Designing an antibody against Campylobacter jejuni HypA

The surface this antibody covers on HypA, a hydrogenase maturation factor from Campylobacter jejuni, is largely helical. Glutamates and hydrophobic side chains line the N-terminal helix, next to a second helix and the loop that follows it.

Target sequence: MHELSIVESLIELCEENALNNKAYNVQEIYVKIGRLSGIEVDLFKRCFETFKENSNICKNAKLFIELAPLEILCLKCDQTSILEENVFKCPKCQSIEYKIIQGEDLHLMRLVMK

Starting antibody Fv: VH: QVQLQESGPGLVKPSETLSLTCTVSGFPINVFNSHWVRQAPGKGLEWLGVIDDKGETYYNTPFTSRLTISVDTSKNQFSLKLSSVTAADTAVYYCARQSVSSFAHWGQGTLVTVSS VL: EIVLTQSPDFQSVTPKEKVTITCRASQSVEFFLHWYQQKPDQSPKLLIKHAFISVSGIPSRFSGSGSGTDFTLTINSLEAEDAATYYCQQSKSYPLTFGQGTKLEIK

In silico complex, binder last:
């Protein structure tokens, strides 16, 4: 299951970050989930609540999720745009030549820990 | 580098107490759950028990009267004592650290022989 | 106590073939089932965690599947170095338990 693998990896990443900073209790976890990540947010939350109980560092952590829009830089007109659902071209010039600058993946943004 | 290393006597007489120590490095002992697992020669793996980050223990049912697991945070070590041993307690003893819910890090194991 | 029963106990296998090992739990362990490889005189090595999650450094020919009570470890195109004993282990509830093991040999 896609969400379970991502949650397991997120918990391990949080543990690693905590240990590297000599912190042993993660209080808050902030993630940004991109529209193209394929992550079902409610399932992701449920997986996190289940799996965090097996991590002494993360078991008391509260998860905060920001949904990231799909943002592009058009290579033809050099403008940035946010794409609406089911749109795959620059809304300003209709070019299909762009690079994605936000909205592809899940990113760990911030940890609050002690 | 996460490392676990078992140490202790390799030979114990019947009816005496088997005593082992696991020395850990790369993490503070009191942050993760720490487990003991053993394997009799030619046999499968047998879970013995755990000590958690708060020092609370849970022992496998056959060992509840004979097993003590303890931690010394100042030495970054946890220990096993198994009282009243018999030949059936001859095994390789492993310490392991829990990662989420699996055992990703194991010691090398130490053979303890119970013999007169 | 949750009993894990592996099948088969022993298998002699030709290199390059697909190997399937099963683990059946006496009650649901959800996804809290893990697979280990153990070679003679070595510590167990984690292969698959949480039924199907890959472990870094483990060859991609190893995969896991299942949930609840029925689980499978698959070795896709067996190599000579895969000769070992394989154990499943549940972490759903105490006492933690292992399957009895499956020994693989190379023909």
């Amino acid at each position: 299951m896609h969400e379970l693998s991502i949650v397991e990896s997120l918990i391990e990443l949080c543990e690693e970050n905590a240990l590297n900073n000599k912190a042993y209790n993660v209080q808050e976890i902030y993630v940004k989930i991109g529209r193209l990540s394929g992550i079902e947010v409610d399932l992701f939350k449920r997986c996190f609540e289940t799996f965090k109980e097996n991590s002494n560092i993360c078991k008391n952590a509260k998860l905060f999720i920001e949904l990231a829009p799909l943002e592009i830089l058009c290579l033809k007109c050099d403008q940035t745009s946010i794409l609406e659902e089911n749109v795959f071209k620059c809304p300003k010039c209709q070019s299909i030549e762009y690079k994605i600058i936000q909205g592809e993946d899940l990113h760990l943004m911030r940890l609050v820990m002690k | 580098q996460v490392q676990l290393q078992e140490s202790g006597p390799g030979l114990v007489k019947p009816s005496e107490t088997l005593s082992l120590t696991c020395t850990v490095s790369g993490f503070p002992i009191n942050v993760f759950n720490s487990h003991w697992v053993r394997q009799a020669p030619g046999k499968g793996l047998e879970w013995l028990g755990v000590i958690d980050d708060k020092g609370e223990t849970y022992y496998n049912t056959p060992f509840t009267s004979r097993l003590t697991i303890s931690v010394d945070t100042s030495k970054n070590q946890f220990s096993l004592k198994l009282s009243s041993v018999t030949a059936a307690d001859t095994a390789v003893y492993y310490c392991a650290r829990q990662s989420v819910s699996s055992f990703a890090h194991w010691g090398q194991g130490t053979l303890v022989t119970v013999s007169s | 106590e949750i009993v894990l029963t592996q099948s088969p106990d022993f298998q002699s296998v030709t290199p390059k073939e697909k190997v399937t090992i099963t683990c059946r739990a006496s009650q649901s362990v959800e996804f809290f089932l893990h697979w280990y490889q153990q070679k003679p005189d070595q510590s167990p090595k984690l292969l698959i965690k949480h039924a199907f999650i890959s472990v870094s450094g483990i060859p991609s020919r190893f995969s896991g599947s299942g949930s609840g009570t029925d689980f499978t470890l698959t070795i896709n195109s067996l190599e000579a170095e895969d000769a070992a004993t394989y154990y499943c282990q549940q972490s759903k509830s105490y006492p933690l338990t292992f399957g009895q093991g499956t020994k693989l040999e190379i023909k």

All structures and outcomes here are computed predictions, plausible but untested by experiment. Numbering runs sequentially along each chain. Antibody residues are marked heavy-chain or light-chain, and unmarked residues belong to HypA.

1. The first variant combines heavy-chain V31Q, N33T and D53Q, and the calculation strongly disfavors it. In the starting design, heavy-chain Val31 rests against Tyr24 and Ile57, heavy-chain Asn33 hydrogen-bonds to Asn56, and heavy-chain Asp53 forms a salt bridge with Lys59. The variant cannot be placed reliably, perhaps because it disturbs these contacts together. The starting design remains the current lead.

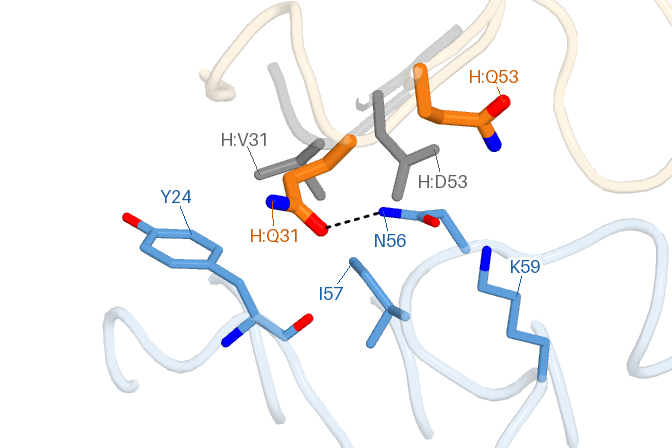
Heavy-chain V31Q and D53Q beside HypA Tyr24, Asn56, Ile57 and Lys59, with old side chains gray, new ones orange and target residues blue. Throughout, dashed lines are the polar contacts of just the one model drawn; the text counts only contacts that most of the models share.

2. Heavy-chain Q98K with light-chain F52V and I53W is far less likely to bind, by the model. Light-chain Phe52 and Ile53 cover Met1, Leu4, Ser5 and Glu8 in the current lead. In the variant the antibody shifts, the tryptophan meets Ile6 instead, and neither the valine nor the lysine finds a lasting partner. Heavy-chain Asn33 also loses its bond to Asn56.

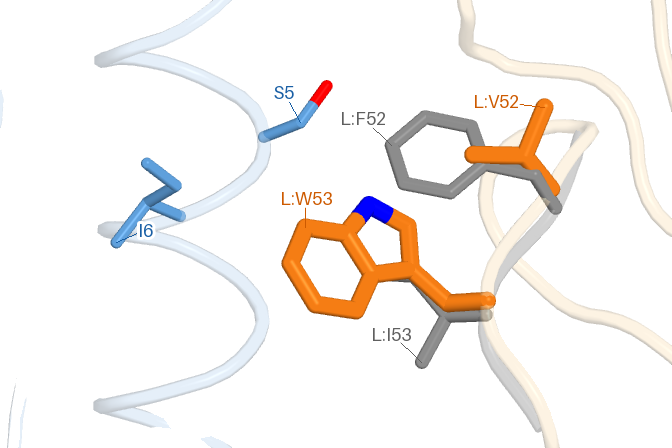
Light-chain I53W and F52V near HypA Ser5 and Ile6, with the old binder superimposed on the new pose.

3. Heavy-chain N33D, D52N and A104M are computed to be highly unfavorable. No dependable binding geometry emerges. Of the replaced residues, only heavy-chain Asn33 has a steady partner, Asn56, so adding a charge there is a plausible but unproven cause.

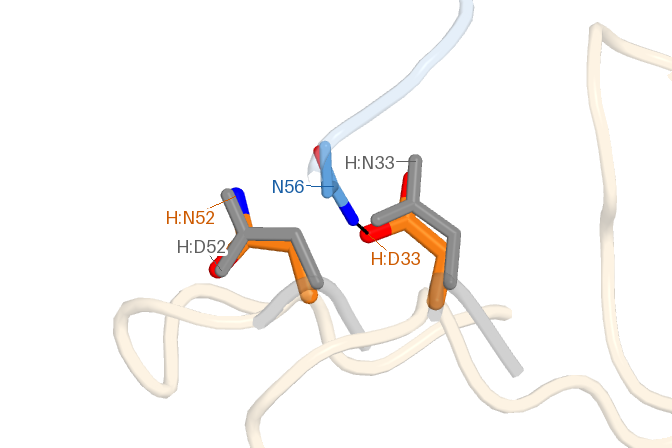
Heavy-chain N33D and D52N beside HypA Asn56.

4. Heavy-chain V31L and V100L join light-chain I53T. The calculation favors this variant, which becomes the current lead. In CDR-H3, heavy-chain Val100 only grazes the helices, whereas the longer leucine settles against Glu8, Ile11, Glu12 and Asn54. Light-chain Thr53 gives up Leu4 but hydrogen-bonds to Ser5 and Glu8, and heavy-chain Leu31 keeps the valine's contacts. Better filling of the space between the helices may explain the gain, though no mutation is tested alone.

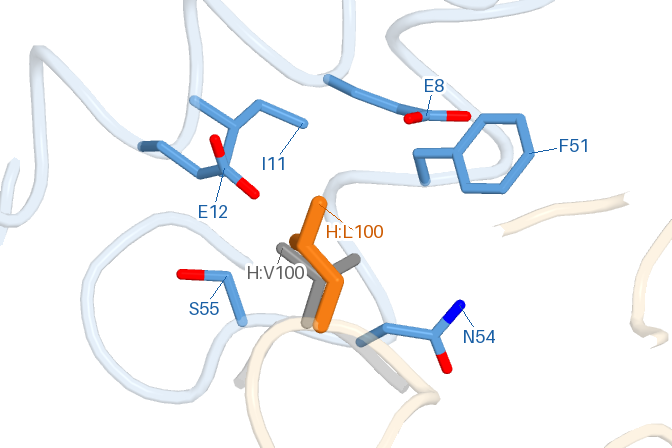
Heavy-chain V100L among HypA Glu8, Ile11, Glu12, Phe51 and Asn54.

5. With heavy-chain S99Q and L100I plus light-chain F32W, the computed outcome is about the same, and the current lead stays. Heavy-chain Gln99 reaches Glu15 with a hydrogen bond that serine lacks, and the larger light-chain ring spreads from Phe51 onto Thr50 and Asn54. Heavy-chain Ile100, however, exchanges Glu12 and Asn54 for Phe51. The added contacts bring no net benefit.

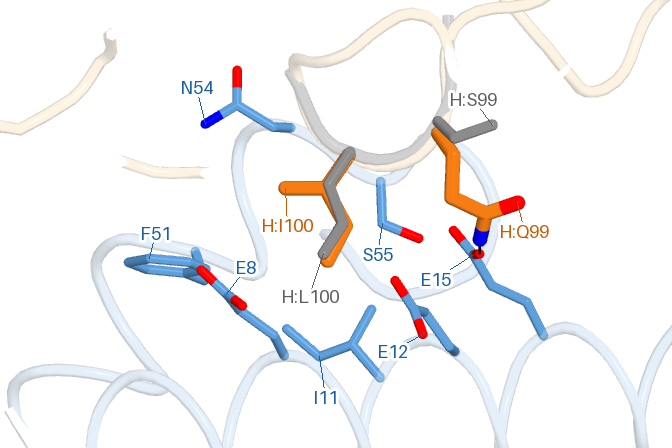
Heavy-chain L100I and S99Q near HypA Glu8, Ile11, Glu12, Glu15 and Phe51.

6. Heavy-chain S101A with light-chain F32W and T53I is slightly more likely to bind, by the model, and is carried forward. The tryptophan adds Thr50 to its Phe51 contact, while the restored isoleucine trades hydrogen bonds for renewed packing against Leu4. Light-chain Lys49 gains a salt bridge to Glu8. Heavy-chain residue 101 only brushes Asn54 either way, so broader nonpolar coverage by the light chain may be what helps.

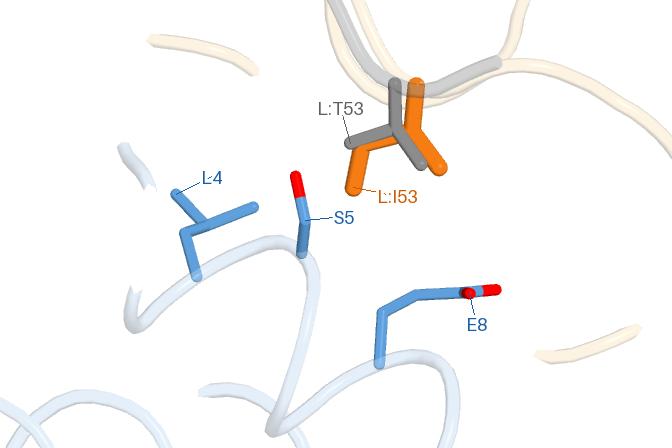
Light-chain T53I beside HypA Leu4, Ser5 and Glu8.

7. Heavy-chain L31V, G55E and S99Q are computed to be slightly favorable, and all enter the current lead. The glutamine again hydrogen-bonds to Glu15, which may account for the edge. Valine holds Tyr24 and Ile57 as leucine does, and the new glutamate, like the glycine before it, has no stable contact with HypA. Elsewhere, heavy-chain Pro28 regains Tyr24, and heavy-chain Leu100 picks up Ile11 and Glu12, which it loses in variant 6.

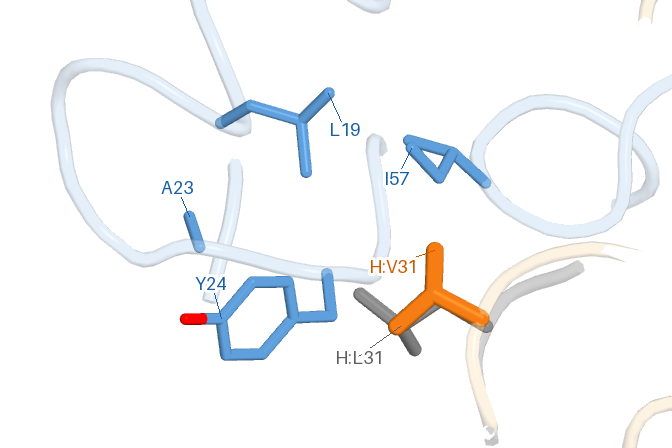
Heavy-chain L31V near HypA Leu19, Ala23, Tyr24 and Ile57.

8. Next come heavy-chain N33T and light-chain W32L and H50N, a set strongly disfavored by the calculation. In the current lead, light-chain Trp32 lies against Thr50 and Asn54, and light-chain His50 against Glu8 and Phe51. Removing both rings while altering Asn56's hydrogen-bond partner probably takes away too much support, although the variant's placement is too uncertain to show new contacts.

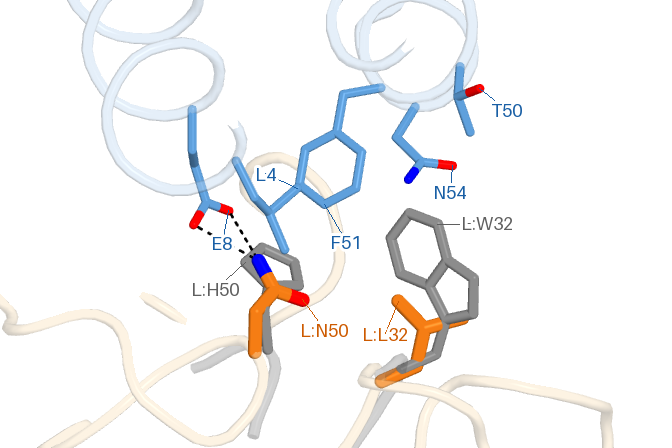
Light-chain H50N and W32L near HypA Glu8, Thr50, Phe51 and Asn54.

9. Heavy-chain Q99N and L100I with light-chain F52S leave the prediction essentially unchanged and are not kept. The shorter amide still reaches Glu15. Isoleucine retains Glu8 and Ile11, drops Glu12 and Ser55, and adds Phe51 and a backbone hydrogen bond to Asn54. Serine gives up the phenylalanine's contacts with Met1 and Leu4, suggesting that they are dispensable or compensated.

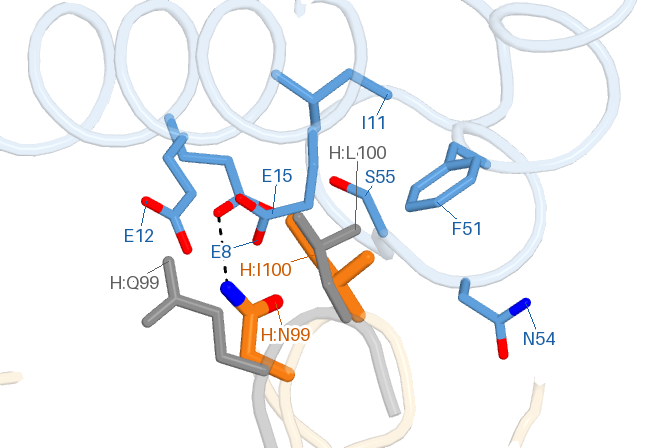
Heavy-chain L100I and Q99N among HypA Glu8, Ile11, Glu15, Phe51 and Asn54.

10. Heavy-chain Q99N and L100I, now with heavy-chain A101S, are about as likely to bind as the current lead, by the model, so it stands. This time the asparagine misses Glu15, while isoleucine sits against Glu8, Ile11 and Phe51. Serine, like alanine, only skims Asn54. The Glu15 hydrogen bond therefore looks like a modest contribution at most.

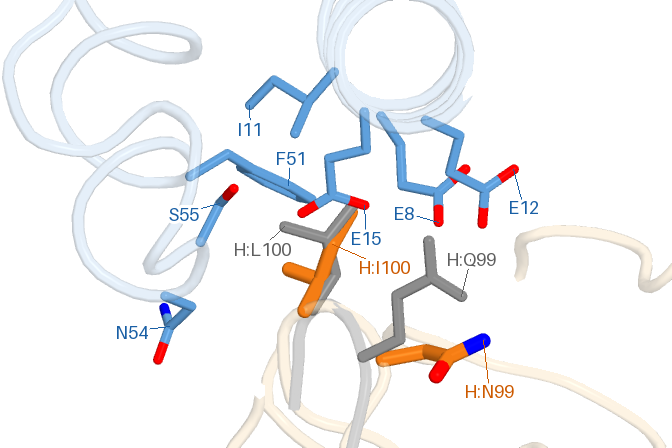
Heavy-chain L100I and Q99N beside HypA Glu8, Ile11, Glu12, Glu15 and Phe51.

11. Heavy-chain V31A and L100I plus light-chain F52S are computed to be roughly neutral and are not adopted. Alanine keeps Ile57 but loses Tyr24 and the backbone bond to Asn56, and serine again leaves Met1 and Leu4. The isoleucine may compensate, since it adds Glu15, Phe51 and a backbone bond to Asn54.

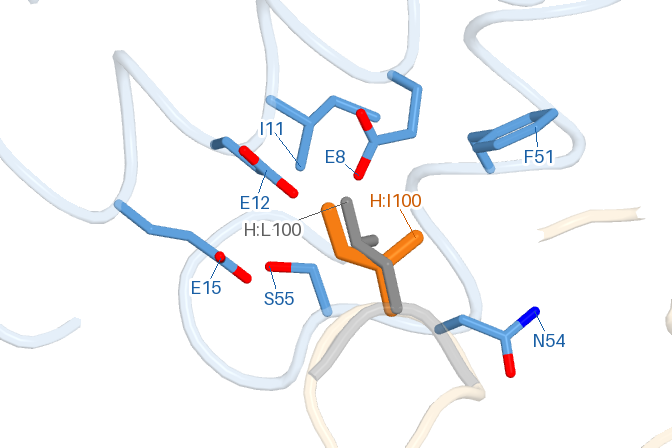
Heavy-chain L100I among HypA Glu8, Ile11, Glu12, Glu15, Phe51 and Asn54.

12. Heavy-chain L100H and A101K together with light-chain F31L are disfavored by the calculation. Histidine adds hydrogen bonds to Glu8 and Glu15, and lysine leans on Asn54. But where light-chain Phe31 covers Leu4 and Phe51, leucine hardly reaches Leu4, and light-chain Trp32 loses Thr50 and Asn54. The new polar contacts may not repay the lost aromatic packing and the cost of shedding water.

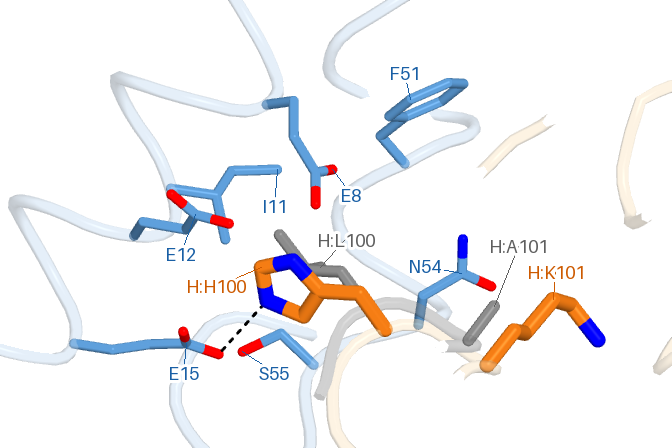
Heavy-chain L100H and A101K near HypA Glu8, Glu12, Glu15 and Asn54.

13. Heavy-chain V31I and L100Y with light-chain I53S make binding much less likely, by the model. The isoleucine preserves valine's contacts. Tyrosine hydrogen-bonds to the Phe51 backbone but leaves Glu12, and serine replaces packing against Leu4, Ser5 and Glu8 with a hydrogen bond to Glu8. Heavy-chain Phe32 loses Leu19, heavy-chain Gln99 loses Glu15, and light-chain Phe31 loses Phe51, possibly because the bulky tyrosine unsettles the surrounding fit.

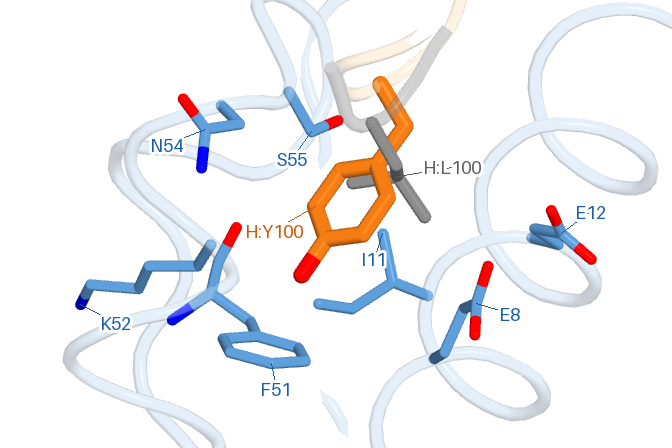
Heavy-chain L100Y among HypA Glu8, Ile11, Phe51, Asn54 and Ser55.

14. For heavy-chain L100I and A101S with light-chain F52S, the calculation shows no clear preference, and the current lead is retained. Isoleucine covers Glu8, Ile11 and Phe51, while heavy-chain Gln99 takes up Glu12. The heavy-chain serine just grazes Asn54 and the light-chain serine Met1. Once more, losing the ring of light-chain Phe52 appears tolerable.

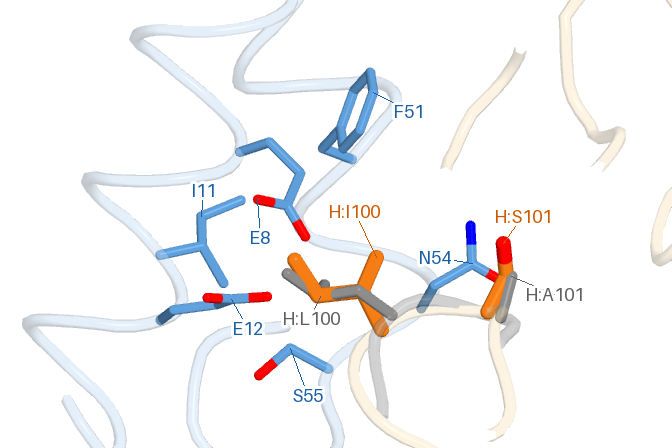
Heavy-chain L100I and A101S beside HypA Glu8, Ile11, Phe51 and Asn54.

15. Heavy-chain V31I and F32L with light-chain H50K are computed to be very unfavorable. Isoleucine again matches valine's contacts, but leucine loses the phenylalanine's hold on Leu19 and Ile57. Lysine keeps Phe51 and forms a salt bridge with Glu8, yet light-chain Phe31 comes away from Leu4 and Phe51. Lost aromatic packing seems to outweigh the new charge pair.

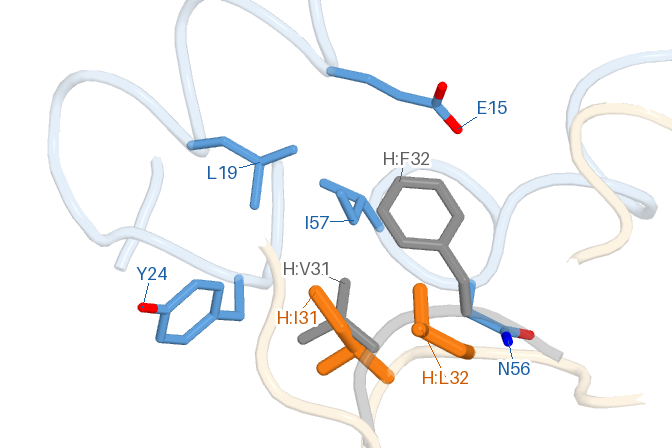
Heavy-chain V31I and F32L near HypA Leu19, Tyr24, Asn56 and Ile57.

The best design is variant 7, which differs from the start by heavy-chain G55E, S99Q, V100L and S101A and light-chain F32W. By the model, it is far more likely to bind than the starting antibody, and its interface is predicted with confidence.

Final sequence: VH: QVQLQESGPGLVKPSETLSLTCTVSGFPINVFNSHWVRQAPGKGLEWLGVIDDKEETYYNTPFTSRLTISVDTSKNQFSLKLSSVTAADTAVYYCARQQLASFAHWGQGTLVTVSS VL: EIVLTQSPDFQSVTPKEKVTITCRASQSVEFWLHWYQQKPDQSPKLLIKHAFISVSGIPSRFSGSGSGTDFTLTINSLEAEDAATYYCQQSKSYPLTFGQGTKLEIK

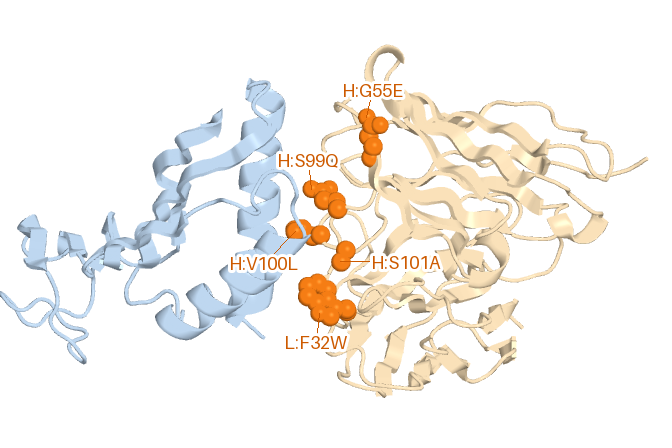
The final complex, with HypA pale blue, the antibody pale orange and side chains that differ from the start as orange spheres.

The predictions favor a medium-sized aliphatic side chain, leucine or isoleucine, at heavy-chain 100 against Glu8 and Ile11. On one side, they favor heavy-chain Phe32 over Leu19 and Ile57, a nonpolar residue at heavy-chain 31, and heavy-chain Asn33 and Asp53 as partners for Asn56 and Lys59. On the other, they favor rings at light-chain 31, 32 and 50 around Phe51, with light-chain Ile53 on Leu4 and light-chain Lys49 facing Glu8 and Glu12. Heavy-chain 99 accepts either amide, and light-chain 52 tolerates serine.

The calculations argue against replacing heavy-chain Asn33, putting histidine or tyrosine at heavy-chain 100, or giving up the rings at heavy-chain 32 and light-chain 31, 32 and 50, even where new polar contacts appear. Because the mutations come in groups, each of these preferences remains an inference.